# Nanobody design against an Ostreococcus CHCH domain-containing protein

This site on the CHCH domain-containing protein from Ostreococcus poses a problem of mixed chemistry. Its helices expose leucines and phenylalanines, while serines, backbone groups and charged side chains lie close by. A binder has to cover the nonpolar surface without leaving buried polar groups short of partners.

Target sequence: MSDEEARASAVPASAMLFAVHKHLQTRCAEKTSAFLKCKKGDQDPEKCLRQGAAMTGCLVEVLRDLKATCGDELNAYAECLDYRSNNFEKCRREQEAFETKCSLGK

Starting nanobody (VHH): QVQLVESGGGLVQPGGSLRLSCAASGFTLSDYESYWVRQAPGKGPEWLSHMSKSGGNKKYTDSVKGRFTISRDNAKNTLYLQMNSLKPDDTAVYYCVALRESDILSLYWGQGTQVTVSS

The predicted pose of the binder on its target:
Amino acid sequence: MSDEEARASAVPASAMLFAVHKHLQTRCAEKTSAFLKCKKGDQDPEKCLRQGAAMTGCLVEVLRDLKATCGDELNAYAECLDYRSNNFEKCRREQEAFETKCSLGK
Amino acid sequence: QVQLVESGGGLVQPGGSLRLSCAASGFTLSDYESYWVRQAPGKGPEWLSHMSKSGGNKKYTDSVKGRFTISRDNAKNTLYLQMNSLKPDDTAVYYCVALRESDILSLYWGQGTQVTVSS
Repeated sequence: MSDEEARASAVPASAMLFAVHKHLQTRCAEKTSAFLKCKKGDQDPEKCLRQGAAMTGCLVEVLRDLKATCGDELNAYAECLDYRSNNFEKCRREQEAFETKCSLGK
Repeated sequence: QVQLVESGGGLVQPGGSLRLSCAASGFTLSDYESYWVRQAPGKGPEWLSHMSKSGGNKKYTDSVKGRFTISRDNAKNTLYLQMNSLKPDDTAVYYCVALRESDILSLYWGQGTQVTVSS
């Protein structure tokens, strides 16, 4: 992995997941629902491996696509969220820039 | 061995309150990023709240900000979601989720607890 890729991923994965939560809700609905349905019936990790892999793969794919399309805007928003605990309102500028560049399909 | 168990769901009238609990076993919750995720009928999952492993960074979606509060009791290894001013649109199965920051592939999910807001 290049130094640029390592530096570009310096923002914690948790902040990234929250920054893209609307995209996850839209793009990963079926795979997440399939995993949760499987897990509800059985806590054995091997029983839901395929569904878990599909759900996790979707999360990674969404992050990869958004980084490719609007990486700078995504990083700025996620970094702002990481520093501005409990206050989306302090990150609305960054949110608008990110969601304008990487729209939710409107 | 690793387990997240949600509790505290139930039927409540609009305007009411509930506190959800998520007891973790097999790992220390304060080493993980924590989330509450809900799935309403016919909708995709909503990642509605987040707490950093230190507990100092808490985030909420616009749909619940000002009404819901995420918190954690490290001595009890338990995550909470205080839900106030509940609306029918809050009806969903609620899940707690734990993530080790460096490993997106290691998401731990609870089994869910049903919350129904109806008169």

All structures and binding effects here are model predictions, and experiments might show something different. Numbering is sequential along each chain and follows no antibody scheme. Target residues are labelled as such; all others are the binder's. Each variant is compared with the baseline, the best design up to that point.

## 1. E33S/K59R/L105Y

In the starting design, E33 in CDR1 hydrogen-bonds to target S14. K59 in CDR2 lies against target F18 and L81, and L105 in CDR3 meets target T56. The thing to know about E33S/K59R/L105Y is that it greatly strengthens the predicted interaction, so it becomes the baseline.

S33 keeps the hydrogen bond with less bulk, R59 keeps the packing and adds a salt bridge to target D82, and Y105 extends to target V60. Any of these could contribute.

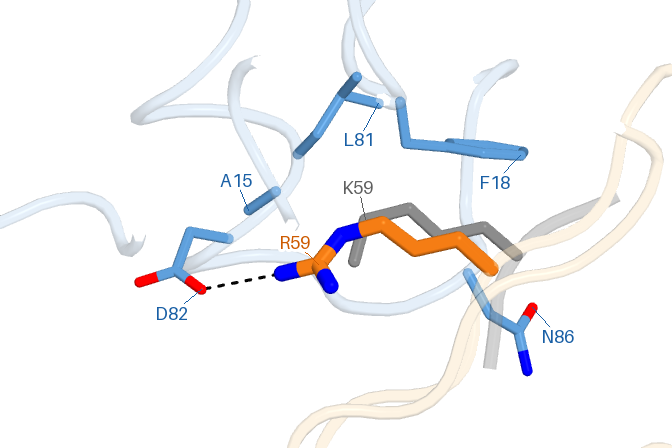
K59R near target F18, L81 and D82, with the old side chain gray, the new one orange and target residues blue. Dashes in these pictures mark polar contacts in a single prediction; the discussion ignores those that don't recur across predictions.

## 2. R59Y/Y105W

R59 spans target F18, L81 and D82, while Y105 covers target T56 and V60. The R59Y/Y105W variant probably binds much less strongly, according to the model.

Y59 reaches target F18 and F88 but gives up the salt bridge and target L81, and W105 retains only target V60. The new rings may fit less well, though their effects cannot be separated.

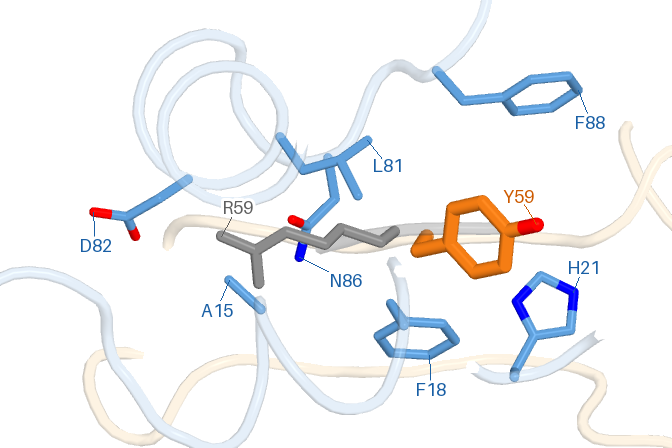
R59Y among target F18, L81, D82 and F88.

## 3. K58I/R59F/L107I

The backbone of K58 in CDR2 bonds to target S85 and N86, next to the salt bridge from R59 to target D82. L107 in CDR3 only grazes target M55 and L59. Due to K58I/R59F/L107I, the modelled interaction is severely undermined.

F59 contacts target F18, L81, S85 and F88, I58 keeps a backbone bond to target N86, and I107 stays marginal. The added nonpolar contact may be too little to repay the lost polar bonds.

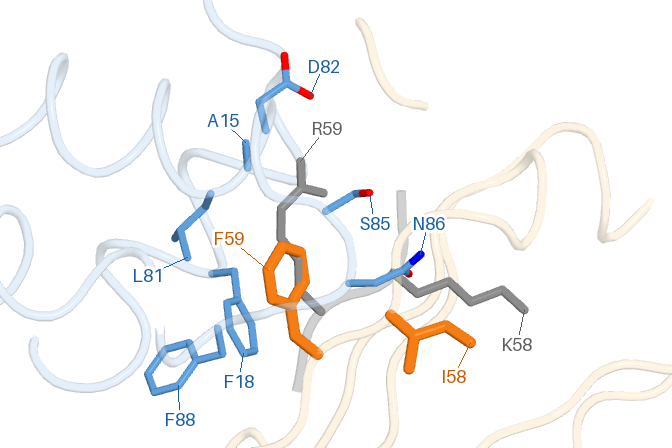
R59F and K58I near target F18, D82, S85, N86 and F88.

## 4. Y105V

The ring of Y105 rests on target T56 and V60, a helical turn apart. Once Y105V is made, the predicted interaction is preserved at about the level of the baseline, which keeps its tyrosine.

V105 touches only target T56. This suggests that the ring is dispensable and a small aliphatic side chain serves about as well.

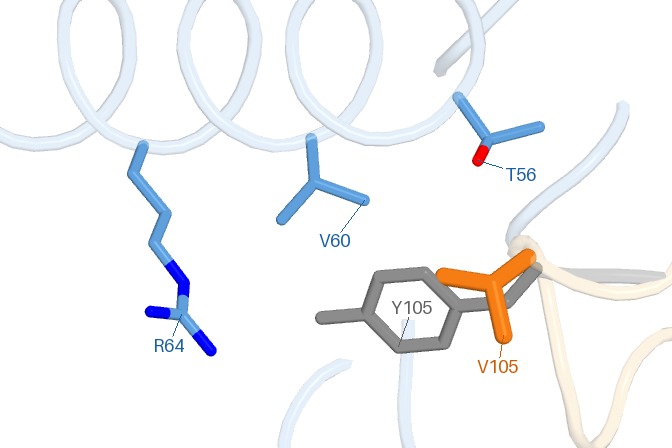
Y105V beside target T56, V60 and R64.

## 5. R59E/L99Y/E101K

R59 pairs with target D82. In CDR3, L99 touches target S14, and E101 hydrogen-bonds to that serine and to the backbone of target A13 and S14. The thing to know about R59E/L99Y/E101K is that it sharply weakens the predicted interaction.

The model cannot place this binder reliably, so its contacts are unknown. Plausibly, E59 repels target D82 and K101 cannot accept the hydrogen bonds that glutamate does, while Y99 may add crowding.

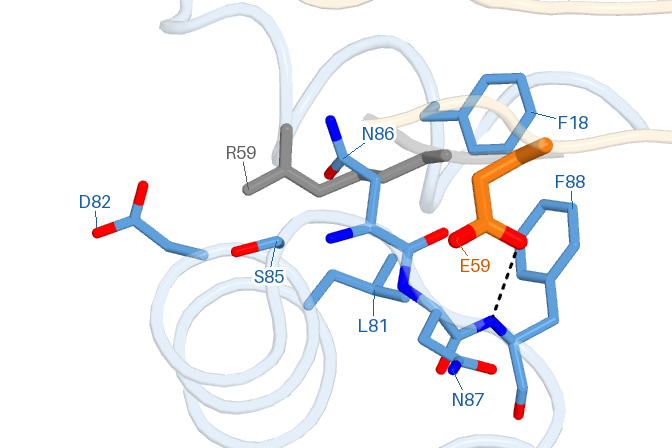
R59E with target F18, L81 and D82.

## 6. S33W/I104D/L107R

S33 hydrogen-bonds to target S14. In CDR3, I104 sits loosely by target A13, T56, V60 and L63, and L107 by target M55 and L59. The S33W/I104D/L107R variant is expected to bind far less strongly.

The binder shifts on the target. W33 keeps the hydrogen bond and reaches target F18, but Y35 loses target S14, and neither D104 nor R107 finds a stable partner. Bulk at position 33 and charges facing a largely nonpolar surface are both possible causes.

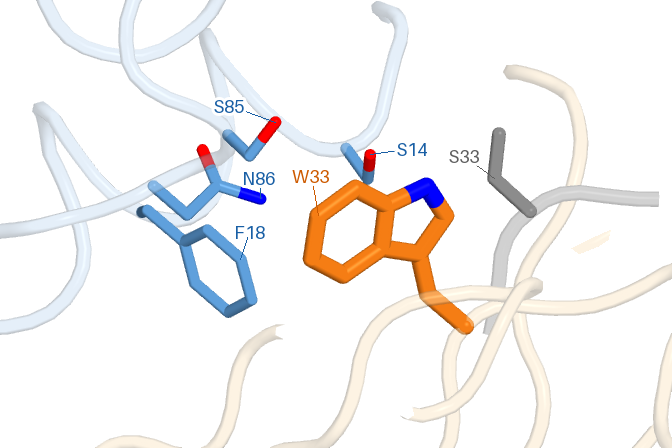
S33W near target S14, F18, S85 and N86.

## 7. S33Q

This mutation lengthens S33, whose contact is a hydrogen bond to target S14, while keeping it polar. Due to S33Q, the computed interaction is badly undermined.

No dependable binding geometry emerges. Glutamine may suit this spot poorly, but length alone is an incomplete explanation, since the starting design accommodates the similarly sized glutamate.

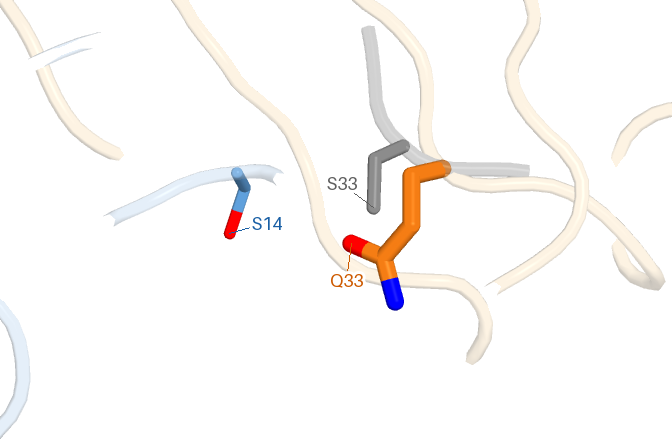
S33Q beside target S14.

## 8. Y35R/G56N/N57Q

Y35 in CDR1 lies against target S14 and F18 and bonds to that serine's backbone. In CDR2, G56 skims target S85 and N57 hydrogen-bonds to target D82. Once Y35R/G56N/N57Q is made, the predicted interaction is greatly weakened.

The complex is too uncertain for contacts to be read. Replacing a packed ring with a charge could be costly, but the CDR2 mutations may share the blame.

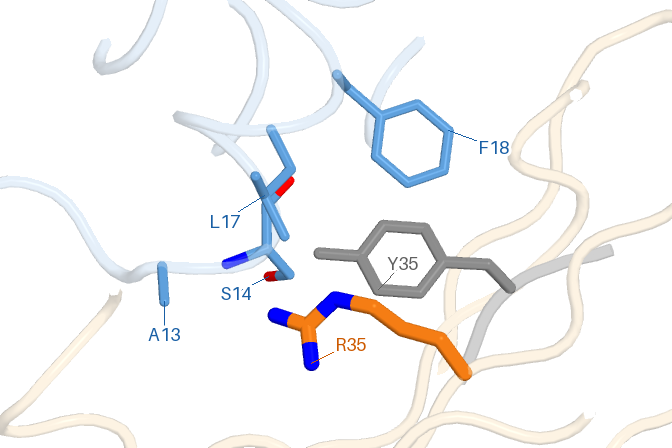
Y35R with target A13, S14, L17 and F18.

## 9. G56R/Y105I

G56 makes only glancing contact with target S85, and Y105 lies across target T56 and V60. The thing to know about G56R/Y105I is that it strengthens the modelled interaction, and both mutations enter the baseline.

R56 bonds to target S85 through its backbone, while I105 only brushes the tyrosine's former partners. Y35 trades packing against target S14 for target L17 and a bond to the backbone of target F18. The benefit may come from a resettling of the interface, and neither mutation can be credited alone.

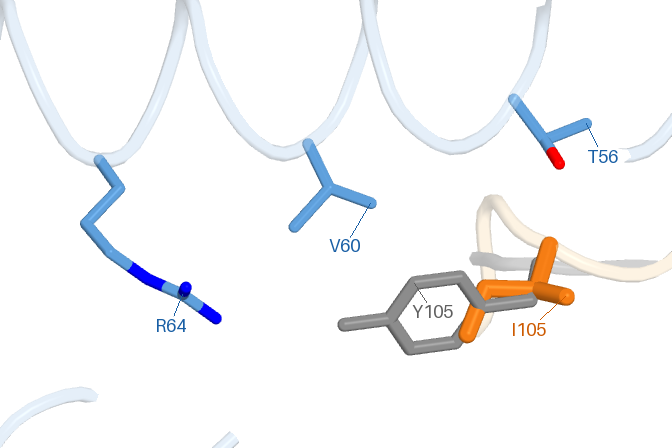
Y105I beside target T56, V60 and R64.

## 10. R100G

R100 in CDR3 has just a faint contact with target S14. In the model, the R100G variant probably binds much less strongly.

G100 has no lasting target contact, and Y35 loses its hold on target F18. Direct contacts at position 100 do not explain so large an effect. Glycine may loosen the loop that presents E101 to the target.

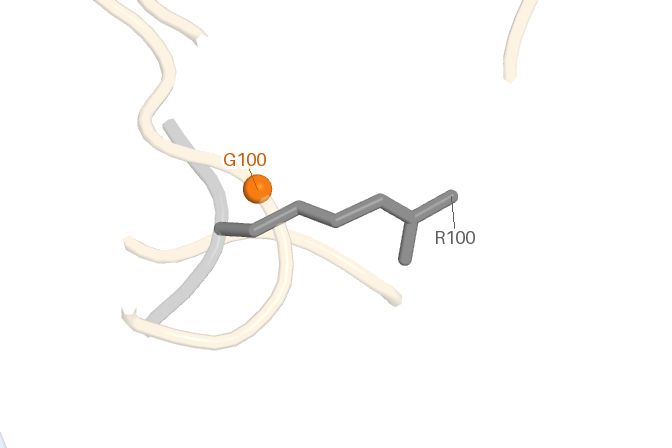
R100G, with no target residue close enough to be drawn.

## 11. L99N

L99 in CDR3 rests against target S14. Due to L99N, the predicted interaction is undermined.

N99 scarcely reaches target A13 and L17, and Y35 again loses target F18. Leucine likely gives nearby residues nonpolar support that an amide of similar size cannot supply.

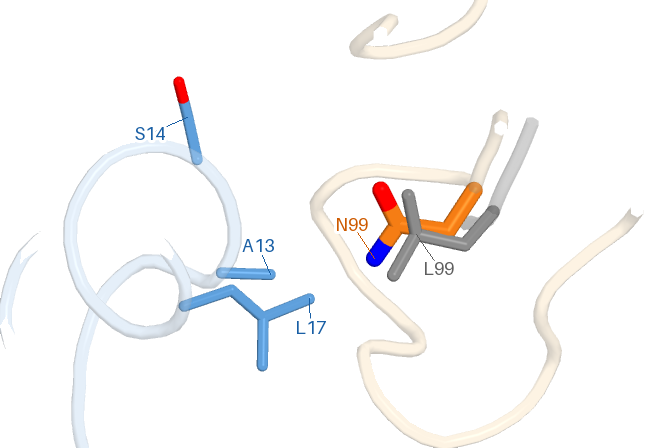
L99N near target A13, S14 and L17.

## 12. H50N

H50, at the start of CDR2, sits against target A15. Once H50N is made, the computed interaction is strengthened, and this variant becomes the baseline.

N50 hydrogen-bonds to the backbone of target S14, R59 gains target A15, and N57 bonds to the backbone of target S85, although S33 and Y35 lose hydrogen bonds. The smaller amide probably satisfies the target backbone while leaving room for R59.

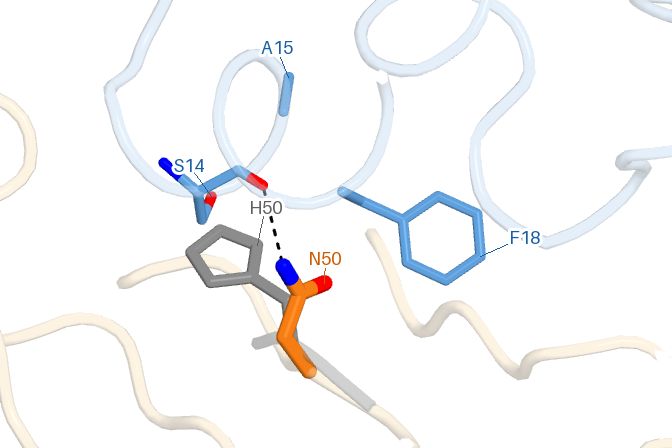
H50N near target S14, A15 and F18.

## 13. N57L/I104M

N57 hydrogen-bonds to target D82 and S85, and I104 now nestles among target L17, L59, V60 and L63. The thing to know about N57L/I104M is that it leaves the predicted interaction about the same, so the baseline stands.

L57 touches the same partners without hydrogen bonds, and M104 contacts target A13, M16, L17 and L63. Both positions may tolerate these nonpolar replacements, or a gain at one may offset a loss at the other.

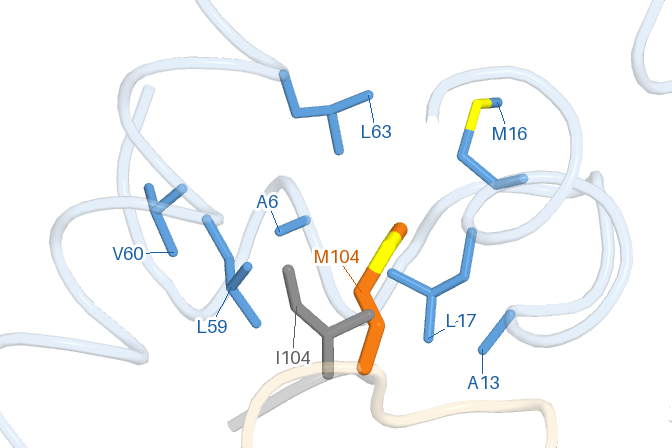
I104M among target A13, M16, L17, L59, V60 and L63.

## 14. R59K

In this baseline, R59 hydrogen-bonds to target S14 and lies along target A15, F18 and L81. The R59K variant is predicted to bind far less strongly.

K59 keeps the charge and the contacts with target F18 and L81, but loses target S14 and A15. Positive charge is evidently insufficient. Arginine's longer reach and flat, hydrogen-bonding guanidinium group probably make the difference.

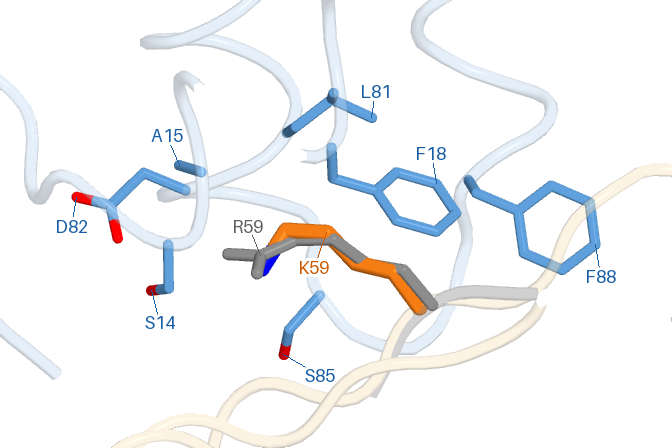
R59K among target S14, A15, F18 and L81.

## 15. S33G/E101R

S33 now only grazes target S14. E101 rests on target P12 and hydrogen-bonds to the backbone of target A13 and S14 and to that serine's hydroxyl. Due to S33G/E101R, the modelled interaction is undermined.

G33 remains marginal. R101 keeps target P12 and a backbone-to-backbone bond with target A13, but the side-chain hydrogen bonds disappear. Losing the carboxylate as an acceptor is a likely cause, though an effect of glycine cannot be excluded.

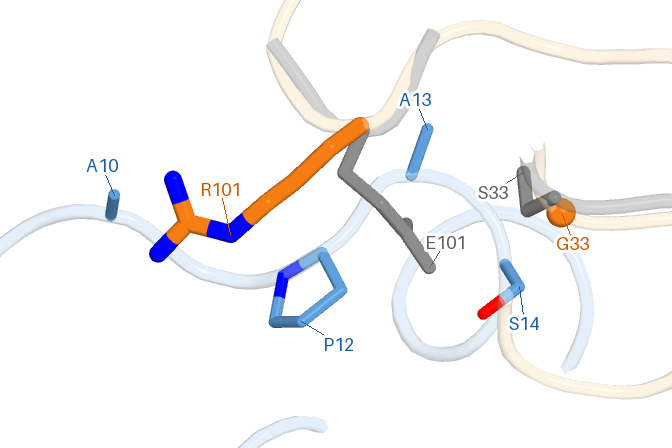
E101R and S33G near target P12, A13 and S14.

## 16. K58V/R59K

K58 touches target N86 and bonds to it through the binder backbone, while R59 links target S14, A15, F18 and L81. Once K58V/R59K is made, the predicted interaction is severely undermined.

V58 hardly reaches target S85 and N86. K59 retains the packing, this time including target A15, but again lacks the bond to target S14. Because R59K alone carries a large predicted penalty, valine's share is unclear.

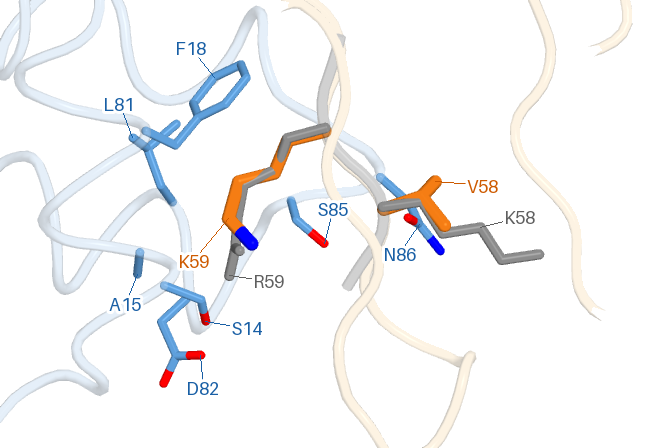
R59K and K58V near target S14, F18, L81, S85 and N86.

## 17. R56I/R59I/L99I

R56 lightly touches target S85 and N86, as L99 does target A13 and L17. R59 holds target S14, A15, F18 and L81. The thing to know about R56I/R59I/L99I is that it greatly weakens the computed interaction.

I56 stays peripheral and I99 meets target L17. I59 contacts target F18 and F88 without a hydrogen bond, and E101 also loses its bonds to target S14. This fits a need for arginine at position 59, although the other mutations may contribute.

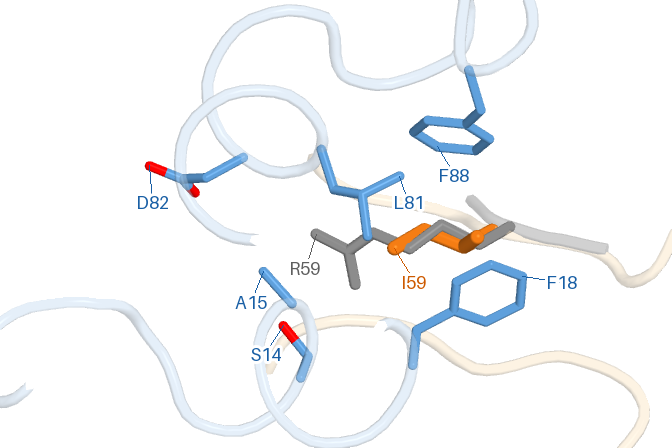
R59I among target S14, F18, L81 and F88.

## The resulting design

The best design is variant 12, which carries E33S/H50N/G56R/K59R/L105I and is predicted to bind far more strongly than the start.

Final sequence: QVQLVESGGGLVQPGGSLRLSCAASGFTLSDYSSYWVRQAPGKGPEWLSNMSKSGRNKRYTDSVKGRFTISRDNAKNTLYLQMNSLKPDDTAVYYCVALRESDIISLYWGQGTQVTVSS

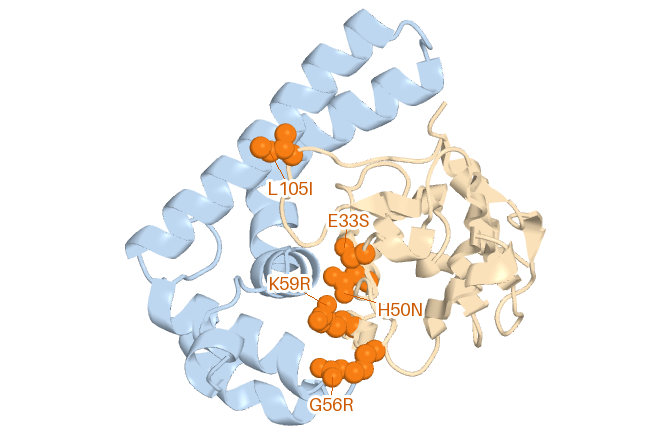
The whole final complex, with the target pale blue, the binder pale orange and side chains that differ from the start as orange spheres.

## What this target wants from a binder

The predictions most clearly favor arginine at position 59, where it combines packing against target F18 and L81 with a polar bond, to target S14 in the final design. Every variant that replaces it fares far worse, even with lysine as the only change.

Around target S14, they favor asparagine at 50, leucine over asparagine at 99, serine over glutamine at 33 and, less certainly, glutamate at 101. Nonpolar side chains appear to suit 104, which faces target L17, L59, V60 and L63, and 105 needs no aromatic ring. N57 and the K58 backbone hold the target loop at S85 and N86. R56 and I105 are supported only as a pair.

The modelled interface also draws on framework residues that no variant tests. W109 covers target F35, L36, K39 and M55, while D62 and K65 form salt bridges with target R92 and E89, respectively.

The predictions argue against glycine at 100, however little R100 touches the target. On the weaker evidence of combined mutations, they also disfavor charge reversals at 59 and 101, tryptophan at 33, and new charges at 35, 104 and 107.